Student: One tyrosine stands out in this target's site, set among phenylalanines and leucines. The target is a putative phage abortive infection protein from Coprobacter, and the binder is a small helical protein of 86 residues.
Target sequence: MVFYGGHQSKSGYYFRHIYRTIKYIDECPYLDFQQKKSYAKMYRAQLTTYEQALFFFNSMSSLGKPWREKKENKKYLIEKYELIKNIPPRFLGEIDVKDFYSEMEYKF
Starting binder sequence: MSEEEAREFVRKAAEEASNRLVRRARKAVEEGGDPLEVFEELMESLTEDMVEMVEEYNLNEDQAAIQMSTYAKGLKKFYEAAKAAQ

The predicted pose of the binder on its target:
């Protein structure tokens, strides 16, 4: 199993890099939304299933607060760009990531 | 160690770590901690522990999946308890 660097300081850096990349795409004034989704999809395709699952955990952690930033339209970047949709059913046992993440949107 | 023995080792190690972290989080809420802040800290601790276990034991993908599902069970228990307390 490969997880770049392997220490908390390195994993924190890795997750911040993901955030900055997606944020850069989202805020680019020269792309329409379909172009933004296409770039985000290409980026997502480079993540393994394990990396996507760890990303889910990070997005809910104290380090992941920027992912949970609320704007007027109330759509999280993770949902907007479908960043964790490829986690297989049952990869996290009985937890469906979409159900849990949706609950965070409405319950915290 | 056979494949099945390795899976059981990972499951037990993940259960022990998850139970310890979840118990600590439950105690923090009982002592007046803000449930959202405690949940965020628990998620951070679980993430750190998962990465450390993969590196320490050189887990393959199947073993990492067992670890992940075990940690997710503990997380669900905490989340439901914290939600009920609100």
């Amino acid at each position: 199993m490969v997880f770049y660097g392997g220490h908390q300081s390195k994993s924190g850096y890795y997750f911040r890099h993901i955030y900055r990349t997606i944020k850069y795409i989202d805020e680019c004034p020269y792309l329409d939304f379909q172009q933004k989704k296409s770039y985000a999809k290409m980026y997502r395709a480079q993540l393994t299933t394990y990396e996507q699952a760890l990303f889910f955990f990070n997005s809910m952690s104290s380090l992941g607060k920027p992912w949970r930033e609320k704007k007027e339209n109330k759509k999280y970047l993770i949902e907007k760009y479908e960043l964790i949709k490829n986690i297989p059913p049952r990869f996290l046992g009985e937890i469906d990531v979409k159900d849990f993440y949706s609950e965070m949107e409405y319950k915290f | 160690m056979s494949e099945e023995e390795a899976r059981e080792f990972v499951r037990k190690a993940a259960e022990e770590a998850s139970n310890r972290l979840v118990r600590r989080a439950r105690k923090a809420v009982e002592e007046g901690g803000d449930p959202l802040e405690v949940f965020e800290e628990l998620m951070e601790s679980l993430t750190e522990d998962m990465v450390e276990m993969v590196e320490e034991y050189n887990l393959n993908e199947d073993q990492a999946a067992i670890q992940m599902s075990t940690y997710a069970k503990g997380l669900k228990k905490f989340y439901e308890a914290a939600k009920a307390a609100q």
The tyrosine is Y50 of the target. What meets it at the start?

Tutor: Two binder helices do. From helix 2, V54 touches Y50. From helix 3, A64 and M68 rest against it, and Q67 hydrogen-bonds to it. M68 also reaches the target's A53, L54, F57, F91 and L92. Farther along helix 2, E40 meets the target's S62 and forms salt bridges with its K65 and R68. All these structures, and every effect on binding we discuss, come from a prediction model; none has been measured in a laboratory.

Student: Round one changes V to Y at position 54, near the end of helix 2. Would binding to the target suffer?

Tutor: No, predicted binding improves, and by a large margin. V54 touches the target's M1 and Y50; Y54 keeps both and adds F3. The likely reason is size: a broad aromatic ring offers more surface to these neighbors than a small V does. Since this substitution is made alone, the gain belongs to it. Y54 joins the parent sequence.

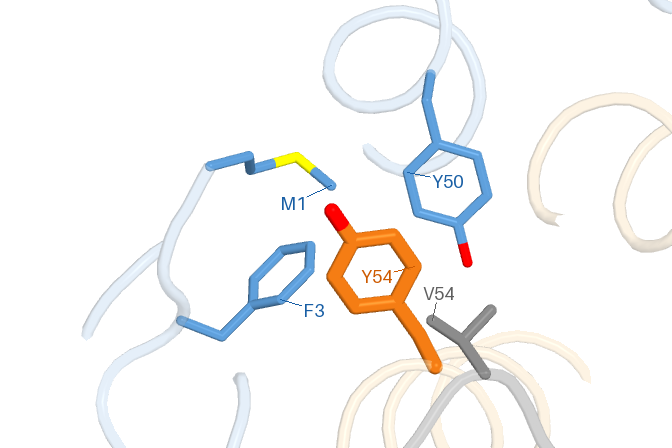
V to Y at position 54, with the old side chain in gray, the new one in orange and the target's M1, F3 and Y50 in blue. Here and below, any dashes link polar atoms that lie close in one sampled model; a bond that most other predictions lack is treated as absent in the text.

Student: Next, two substitutions on helix 3: A to W at position 72 and A to W at position 82. How would you describe their joint impact on binding?

Tutor: Negative, most likely: the pair is predicted to bind worse than the parent sequence. Yet the contacts grow. A72 touches only the target's L92, whereas W72 meets F56, F57, L92, I95 and F100. A82 sits against F108, and W82 moves to M60 and F100. The binder's whole pose shifts, and F39 loses F100 and F108. Perhaps two such bulky rings can be housed only by moving the helix, but the round can't say which W matters more. Y54 stays, and both alanines return.

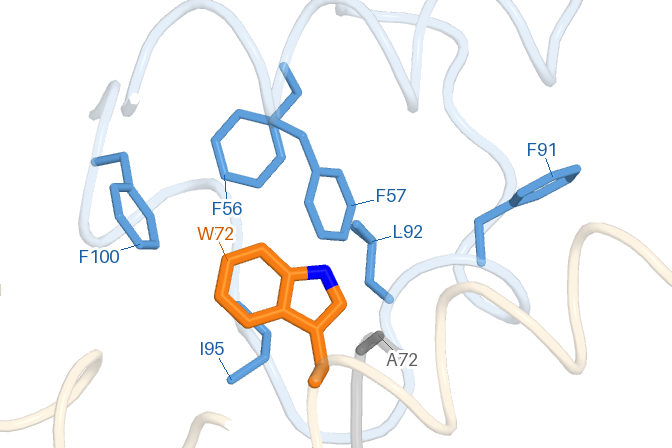
A to W at position 72, with the target's F56, F57, F91, L92, I95 and F100.

Student: Staying on helix 3, take S to N at position 69 with L to M at position 75. Does this variant outperform the parent sequence?

Tutor: Yes, it is predicted to bind better. S69 only grazes the target's F91. N69's side chain hydrogen-bonds to the backbone of P89 and R90, and its own backbone bonds with that of F91. M75 trades L75's contacts with F57 and I95 for F56 and F100. Nearby, the binder's E61 and D62 gain salt bridges with R90. A polar amide probably suits the exposed backbone here better than the shorter S, though the two substitutions aren't separated. Both N69 and M75 are carried forward.

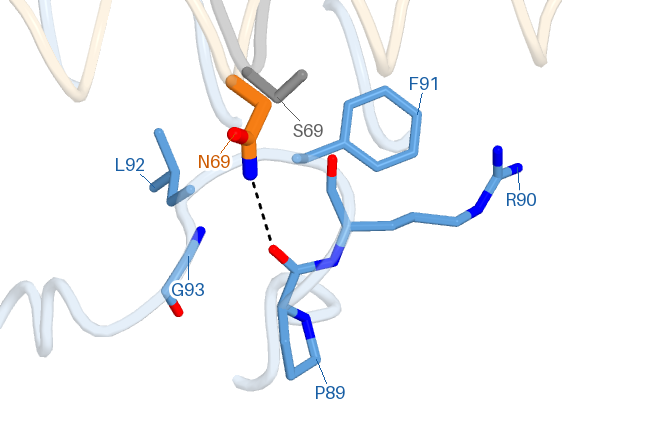
S to N at position 69, with the target's P89, R90, F91, L92 and G93.

Student: D62, at the start of helix 3, now pairs with the target's R90. Is D to S at position 62 likely to hurt the interaction?

Tutor: No, the interaction probably stays about the same. S62 has no steady contact with the target, so the salt bridge to R90 is gone, while M75 picks up F57. The inference is that this charge pair adds little to predicted binding. With no gain to justify a change, the parent sequence keeps D62.

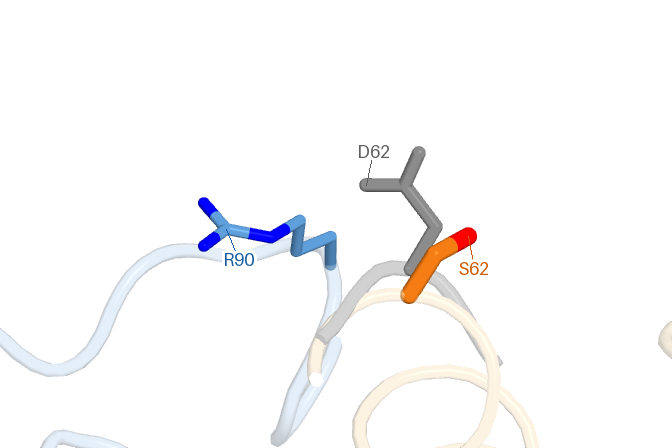
D to S at position 62, with the target's R90.

Student: Now Y to F at position 79 and E to D at position 80, both on helix 3. Does the binder hold the target more or less avidly?

Tutor: More avidly, it seems; the prediction is better than for the parent sequence. Y79 touches the target's F100 and F108. F79 meets F56, F57, I95 and F100 instead. Losing the hydroxyl likely suits such a greasy, aromatic pocket. Position 80 has no steady target contact as either E or D, so the contacts give it no visible role, although it was not tested apart. F79 and D80 both enter the parent sequence.

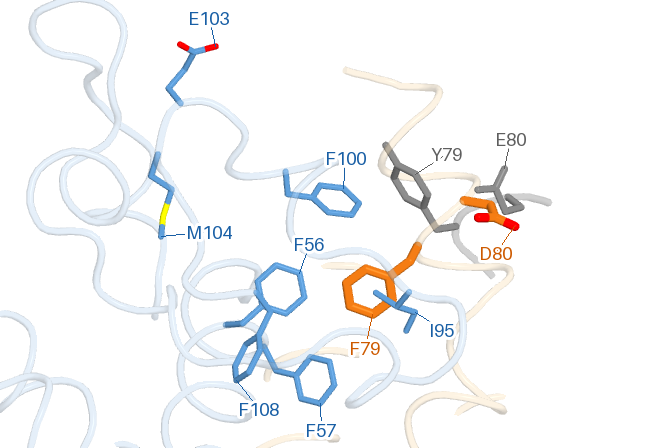
Y to F at position 79 and E to D at position 80, with the target's F56, F57, I95, F100, E103, M104 and F108.

Student: M43 on helix 2 touches the target's F57, M60 and S61, and K76 on helix 3 touches E94. If M becomes F at position 43 and K becomes L at position 76, would binding suffer?

Tutor: Yes, predicted binding falls far below the parent sequence. The model finds no placement of this variant that can be trusted, so there are no new contacts to read. L76 does lack the positive charge that K76 holds near the target's E94, which may contribute, but the blame can't be divided. M43 and K76 stay.

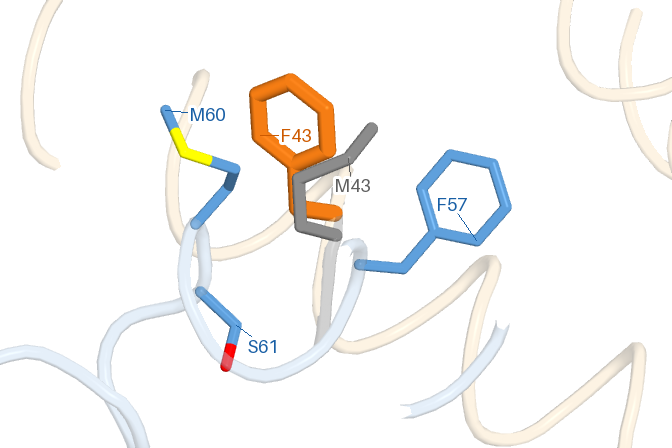
M to F at position 43, with the target's F57, M60 and S61.

Student: Two on helix 2, then: E to D at position 40 and Y to F at position 54. What is the impact on binding?

Tutor: Strongly negative, most likely. E40 touches the target's S61 and S62, shares a backbone-to-backbone hydrogen bond with S62, and forms a salt bridge with R68. D40 keeps the rest but loses the backbone bond. F54 still rests on Y50, as Y54 does. Elsewhere, M43 loses F57 and Q67 loses its packing against Y50. D's shorter side chain may seat this stretch less well, but this round alone can't separate the two substitutions. E40 and Y54 remain.

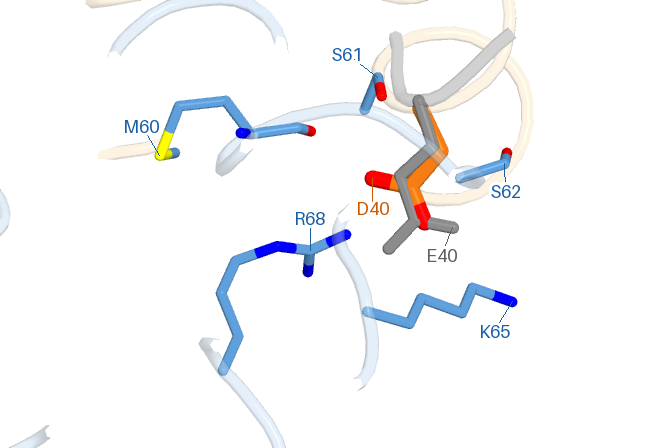
E to D at position 40, with the target's M60, S61, S62, K65 and R68.

Student: Y54 comes up again, this time as Y to N at position 54 with M to F at position 68. Does that variant outperform the parent sequence?

Tutor: No, it is predicted to underperform badly. N54 touches the target's F3 and Y50. F68 keeps A53, F57, F91 and L92 but loses Y50 and L54, and the pose shifts. One inference is that a flexible M fits among these varied neighbors more easily than a rigid ring. N54 could equally be at fault, so the cause stays open, and Y54 and M68 are kept.

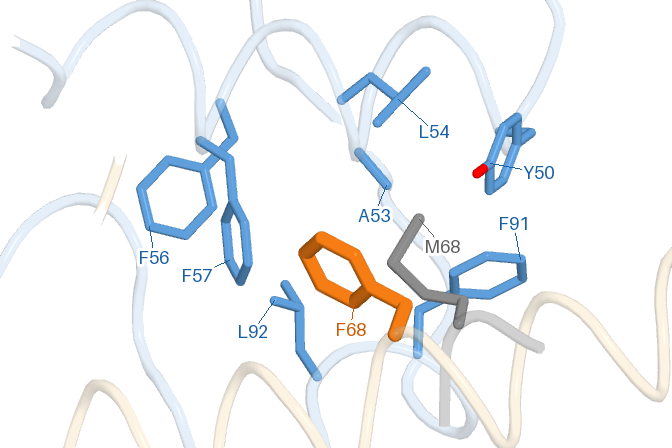
M to F at position 68, with the target's Y50, A53, L54, F56, F57, F91 and L92.

Student: E44 on helix 2 hydrogen-bonds to the target's S62 and leans on L63. Is E to R at position 44, which reverses the charge, likely to hurt the interaction?

Tutor: No, predicted binding stays about the same. R44 gives up the hydrogen bond to S62 but keeps L63, and M43 loses F57. Perhaps the long, partly nonpolar R side chain holds enough against L63 to make up for the lost bond. The parent sequence keeps E44.

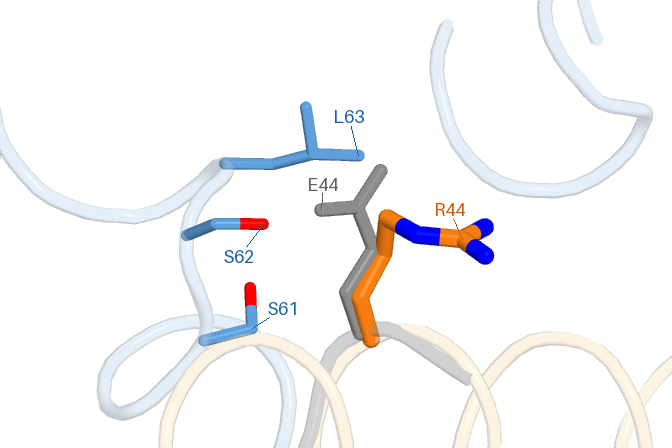
E to R at position 44, with the target's S61, S62 and L63.

Student: F39 on helix 2 touches the target's M60. Near the end of helix 3, K83 touches D99 and F100 and forms a salt bridge with D99. After F to M at position 39 and K to L at position 83, is binding more or less avid?

Tutor: Much less avid, it seems. Neither M39 nor L83 has a steady target contact in the new model. Nearby, A82 loses F100 and Q86 loses its hydrogen bond to the backbone of D99. An uncharged L can't form a salt bridge with D99, which may explain part of the drop. How much comes from position 39 is unknown. F39 and K83 stay.

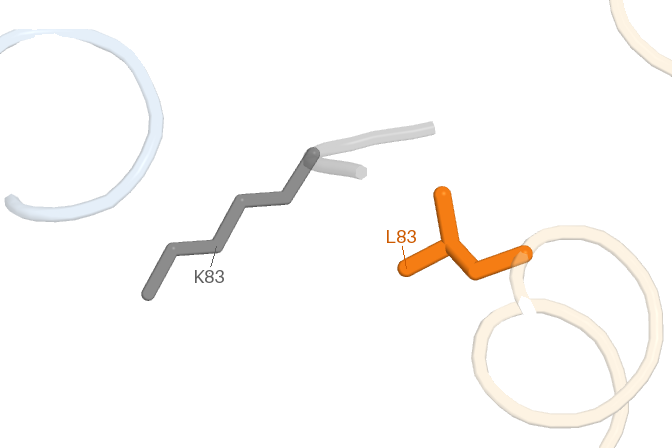
K to L at position 83, with the old binder laid onto the new pose and no target residue close enough to be drawn.

Student: Consider M to L at position 50 on helix 2, along with M to G at position 75 on helix 3. Would binding suffer?

Tutor: Yes, and heavily, by the prediction. L50 still touches the target's L54 and F57, as M50 does, but the hydrogen bond from this residue's backbone to Y50 disappears. M75 only grazes I95 in the parent sequence, and G75 touches nothing. The pose shifts, and Q67 loses its hydrogen bond to Y50. G leaves no side chain to fill the space, which might matter, yet these local changes don't fully explain so large a loss. M50 and M75 are retained.

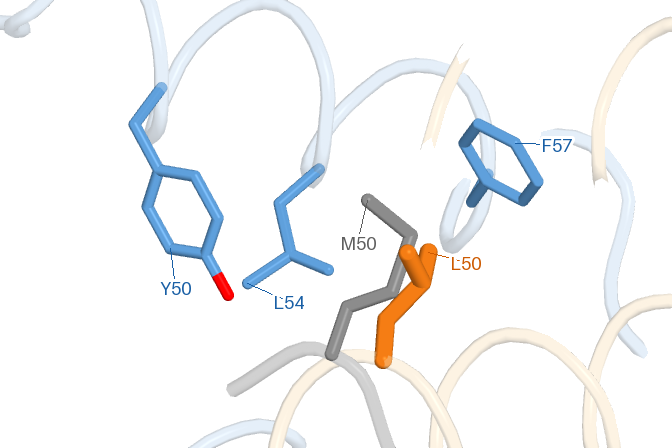
M to L at position 50, with the target's Y50, L54 and F57.

Student: Position 39 returns with F to L, joined by E to D at position 40. How would you describe the impact?

Tutor: Negative, most likely, and large. L39 loses F39's contact with the target's M60. D40 hydrogen-bonds to S62, both side chain and backbone, but no longer reaches S61 or forms the salt bridge with R68. Its neighbor E44 also loses S62 and L63. The shorter acid may be unable to serve S62 and R68 together, though L39 shares the suspicion. The parent sequence is unchanged.

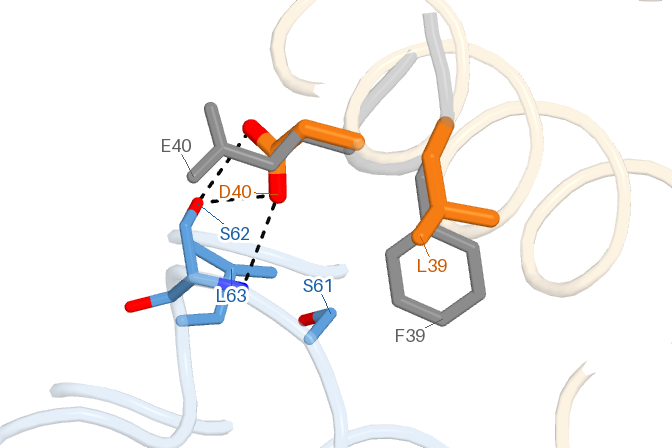
E to D at position 40 and F to L at position 39, with the old binder laid onto the new pose and the target's S61, S62 and L63.

Student: M43 is tried as F again, now with A to L at position 65 on helix 3, where A65 only grazes the target's F91. Does this pair outperform the parent sequence?

Tutor: No, it is predicted to do far worse, even though both new side chains make good contacts. F43 keeps F57, M60 and S61 and adds F100, while L65 settles against F91. The losses lie elsewhere: F39 leaves M60, Q67 leaves Y50 and A82 leaves F100. The added bulk may push neighboring residues out of place. Which substitution does so isn't shown, and M43 and A65 stay.

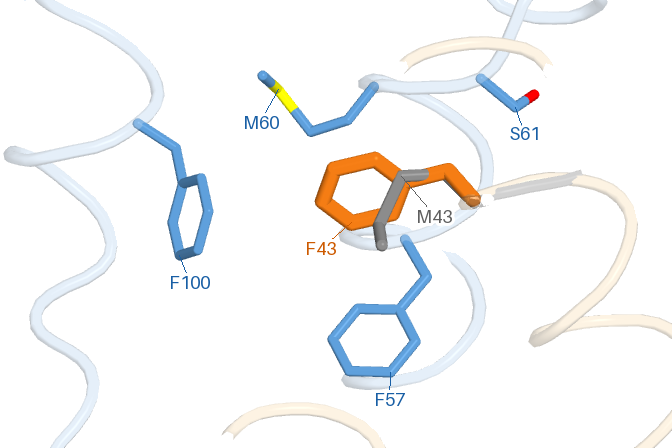
M to F at position 43, with the target's F57, M60, S61 and F100.

Student: On helix 2, E to K at position 44 comes with L to T at position 46, where L46 touches the target's F57. Is the pair likely to hurt the interaction?

Tutor: Yes, it likely does, though less severely than the previous pair. K44 keeps L63 but loses the hydrogen bond to S62, and T46 still touches F57. The pose shifts, costing T47 its contact with F15 and F79 its contact with F56. Since R44 is predicted to be harmless, the smaller, more polar T46 is a reasonable suspect, but K is not R, so this is unproven. E44 and L46 remain.

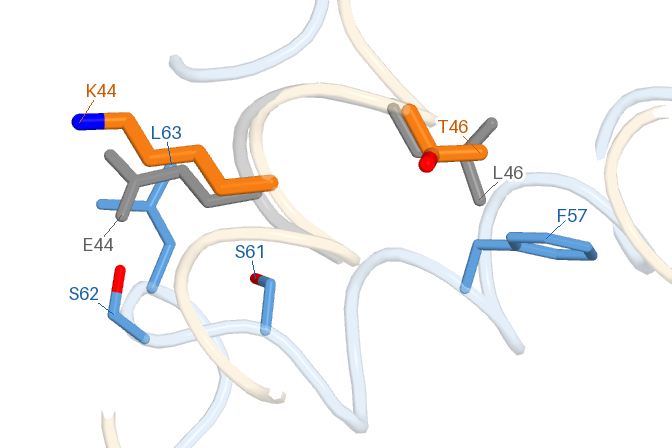
E to K at position 44 and L to T at position 46, with the target's F57, S61, S62 and L63.

Student: What if E becomes A at position 40 and E becomes F at position 48, both on helix 2? Is the binding more or less avid?

Tutor: Far less avid, it seems. A40 touches the target's M60 and S61 but loses both the backbone bond with S62 and the salt bridge with R68. F48 exchanges E48's contact with S9 for Y4 and L54. The pose shifts, and Q67 loses Y50 altogether. A has no charge to offer R68, a likely part of the cost, though F48 may add to it. Both glutamates stay.

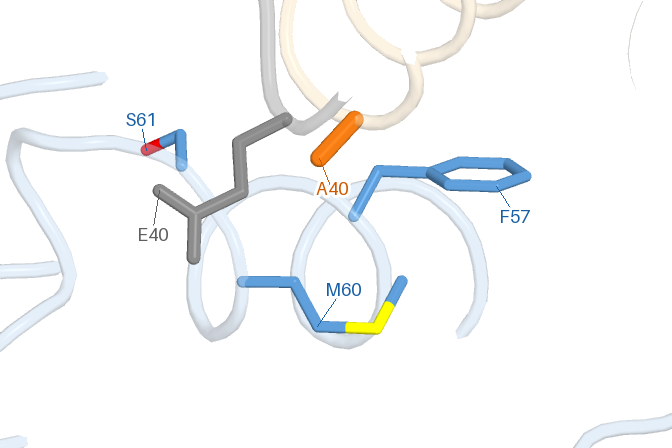
E to A at position 40, with the old binder laid onto the new pose and the target's F57, M60 and S61.

Student: Then take E to D at position 40 by itself. The charge is the same, so would binding suffer?

Tutor: Yes, predicted binding still drops far below the parent sequence. D40 touches S61 and S62, but its salt bridge moves from R68 to K65, and the backbone bond with S62 is lost. M43 also loses F57. Here the substitution stands alone, so the loss is its own. With charge unchanged, side-chain length is the likely issue. It also means the earlier pairs containing D40 say little about F54 or L39. E40 stays.

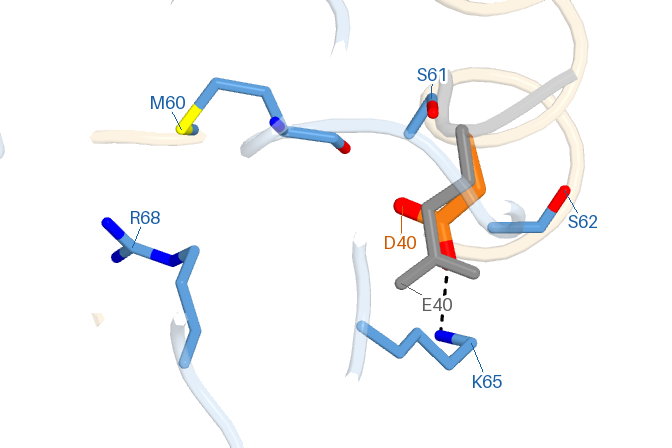
E to D at position 40, with the target's M60, S61, S62, K65 and R68.

Student: Position 54 is tested once more, as Y to S, together with E to Q at position 48. What is the impact on binding?

Tutor: Negative, most likely, and again large. S54 merely brushes the target's M1 and Y50, and Q48 loses contact with S9. The pose shifts, with Q67 no longer resting on Y50. A small S can't replace the surface of an aromatic ring, which fits the gain seen when Y54 first came in, but Q48 may contribute. Y54 and E48 are kept.

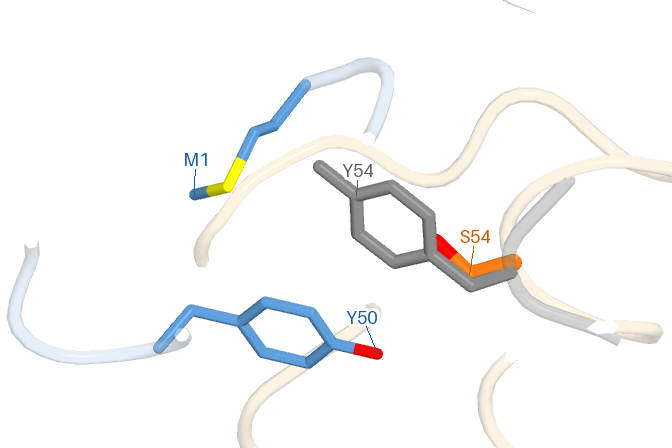
Y to S at position 54, with the old binder laid onto the new pose and the target's M1 and Y50.

Student: On helix 3, Q to M at position 67 is paired with F to Y at position 79, restoring the original Y. Does it outperform the parent sequence?

Tutor: No, it is predicted to underperform by a wide margin. M67 only skims Y50 and loses Q67's hydrogen bond to it. Y79 holds F100 and gains F108 but gives up F56, F57 and I95. The pose shifts as well. Both substitutions seem to mismatch polarity, one removing a polar group beside Y50 and the other returning a hydroxyl to a greasy pocket. Their shares can't be separated. Q67 and F79 stay.

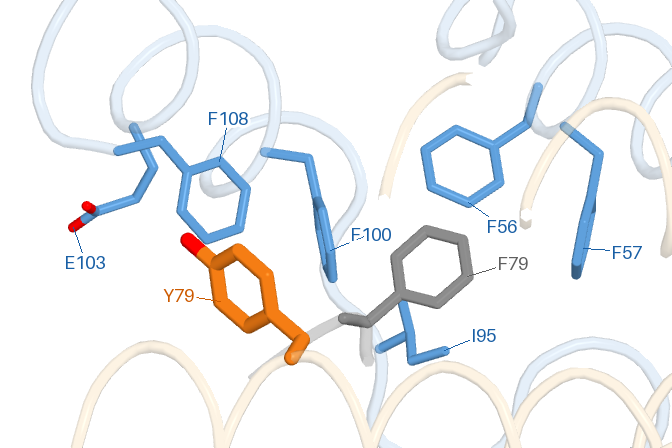
F to Y at position 79, with the target's F56, F57, I95, F100, E103 and F108.

Student: Which sequence stands at the end, and what does this target want from a binder?

Tutor: The best design is the parent sequence carrying Y54, N69, M75, F79 and D80, predicted to bind far better than the start.
Final binder sequence: MSEEEAREFVRKAAEEASNRLVRRARKAVEEGGDPLEVFEELMESLTEDMVEMYEEYNLNEDQAAIQMNTYAKGMKKFFDAAKAAQ

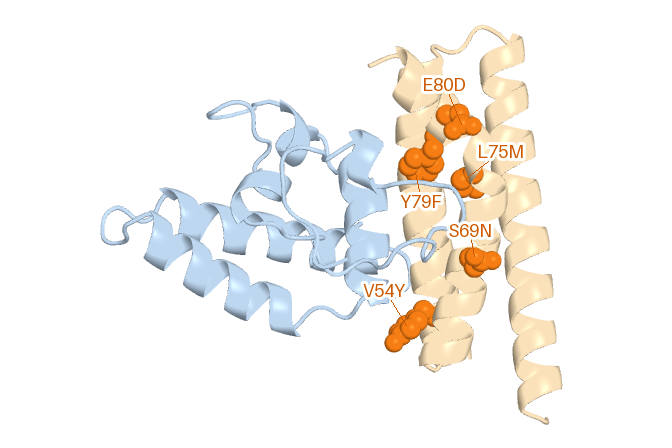
The whole final complex, with the target in pale blue, the binder in pale orange and the side chains that differ from the start as orange spheres.

Tutor: The predictions favor a long acidic side chain at position 40, facing the target's S62 and R68. E works, D alone costs a great deal, and A fails in company. Beside Y50, they favor a large aromatic at position 54 and a hydrogen-bonding Q at 67. Y clearly beats V at 54; N and S fail only alongside other substitutions, and F is never tested fairly. Position 79 favors a ring without a hydroxyl, against F56, F57, I95 and F100, though both tests of it are paired. N at 69 looks useful for reaching the target's backbone, with M75 sharing that credit.

Flexible M at positions 43 and 68 appears the safer choice, since F does badly there, always with a partner. Keeping F39, and K83 opposite D99, is also prudent, on similarly mixed evidence. Positions 44 and 62 are more forgiving: R44 and S62 each leave the prediction about level. What to avoid is shortening E40, stripping the ring from position 54, or adding bulk such as paired W at 72 and 82 merely to gain contacts. Several variants here touch more of the target locally and are still predicted to bind worse.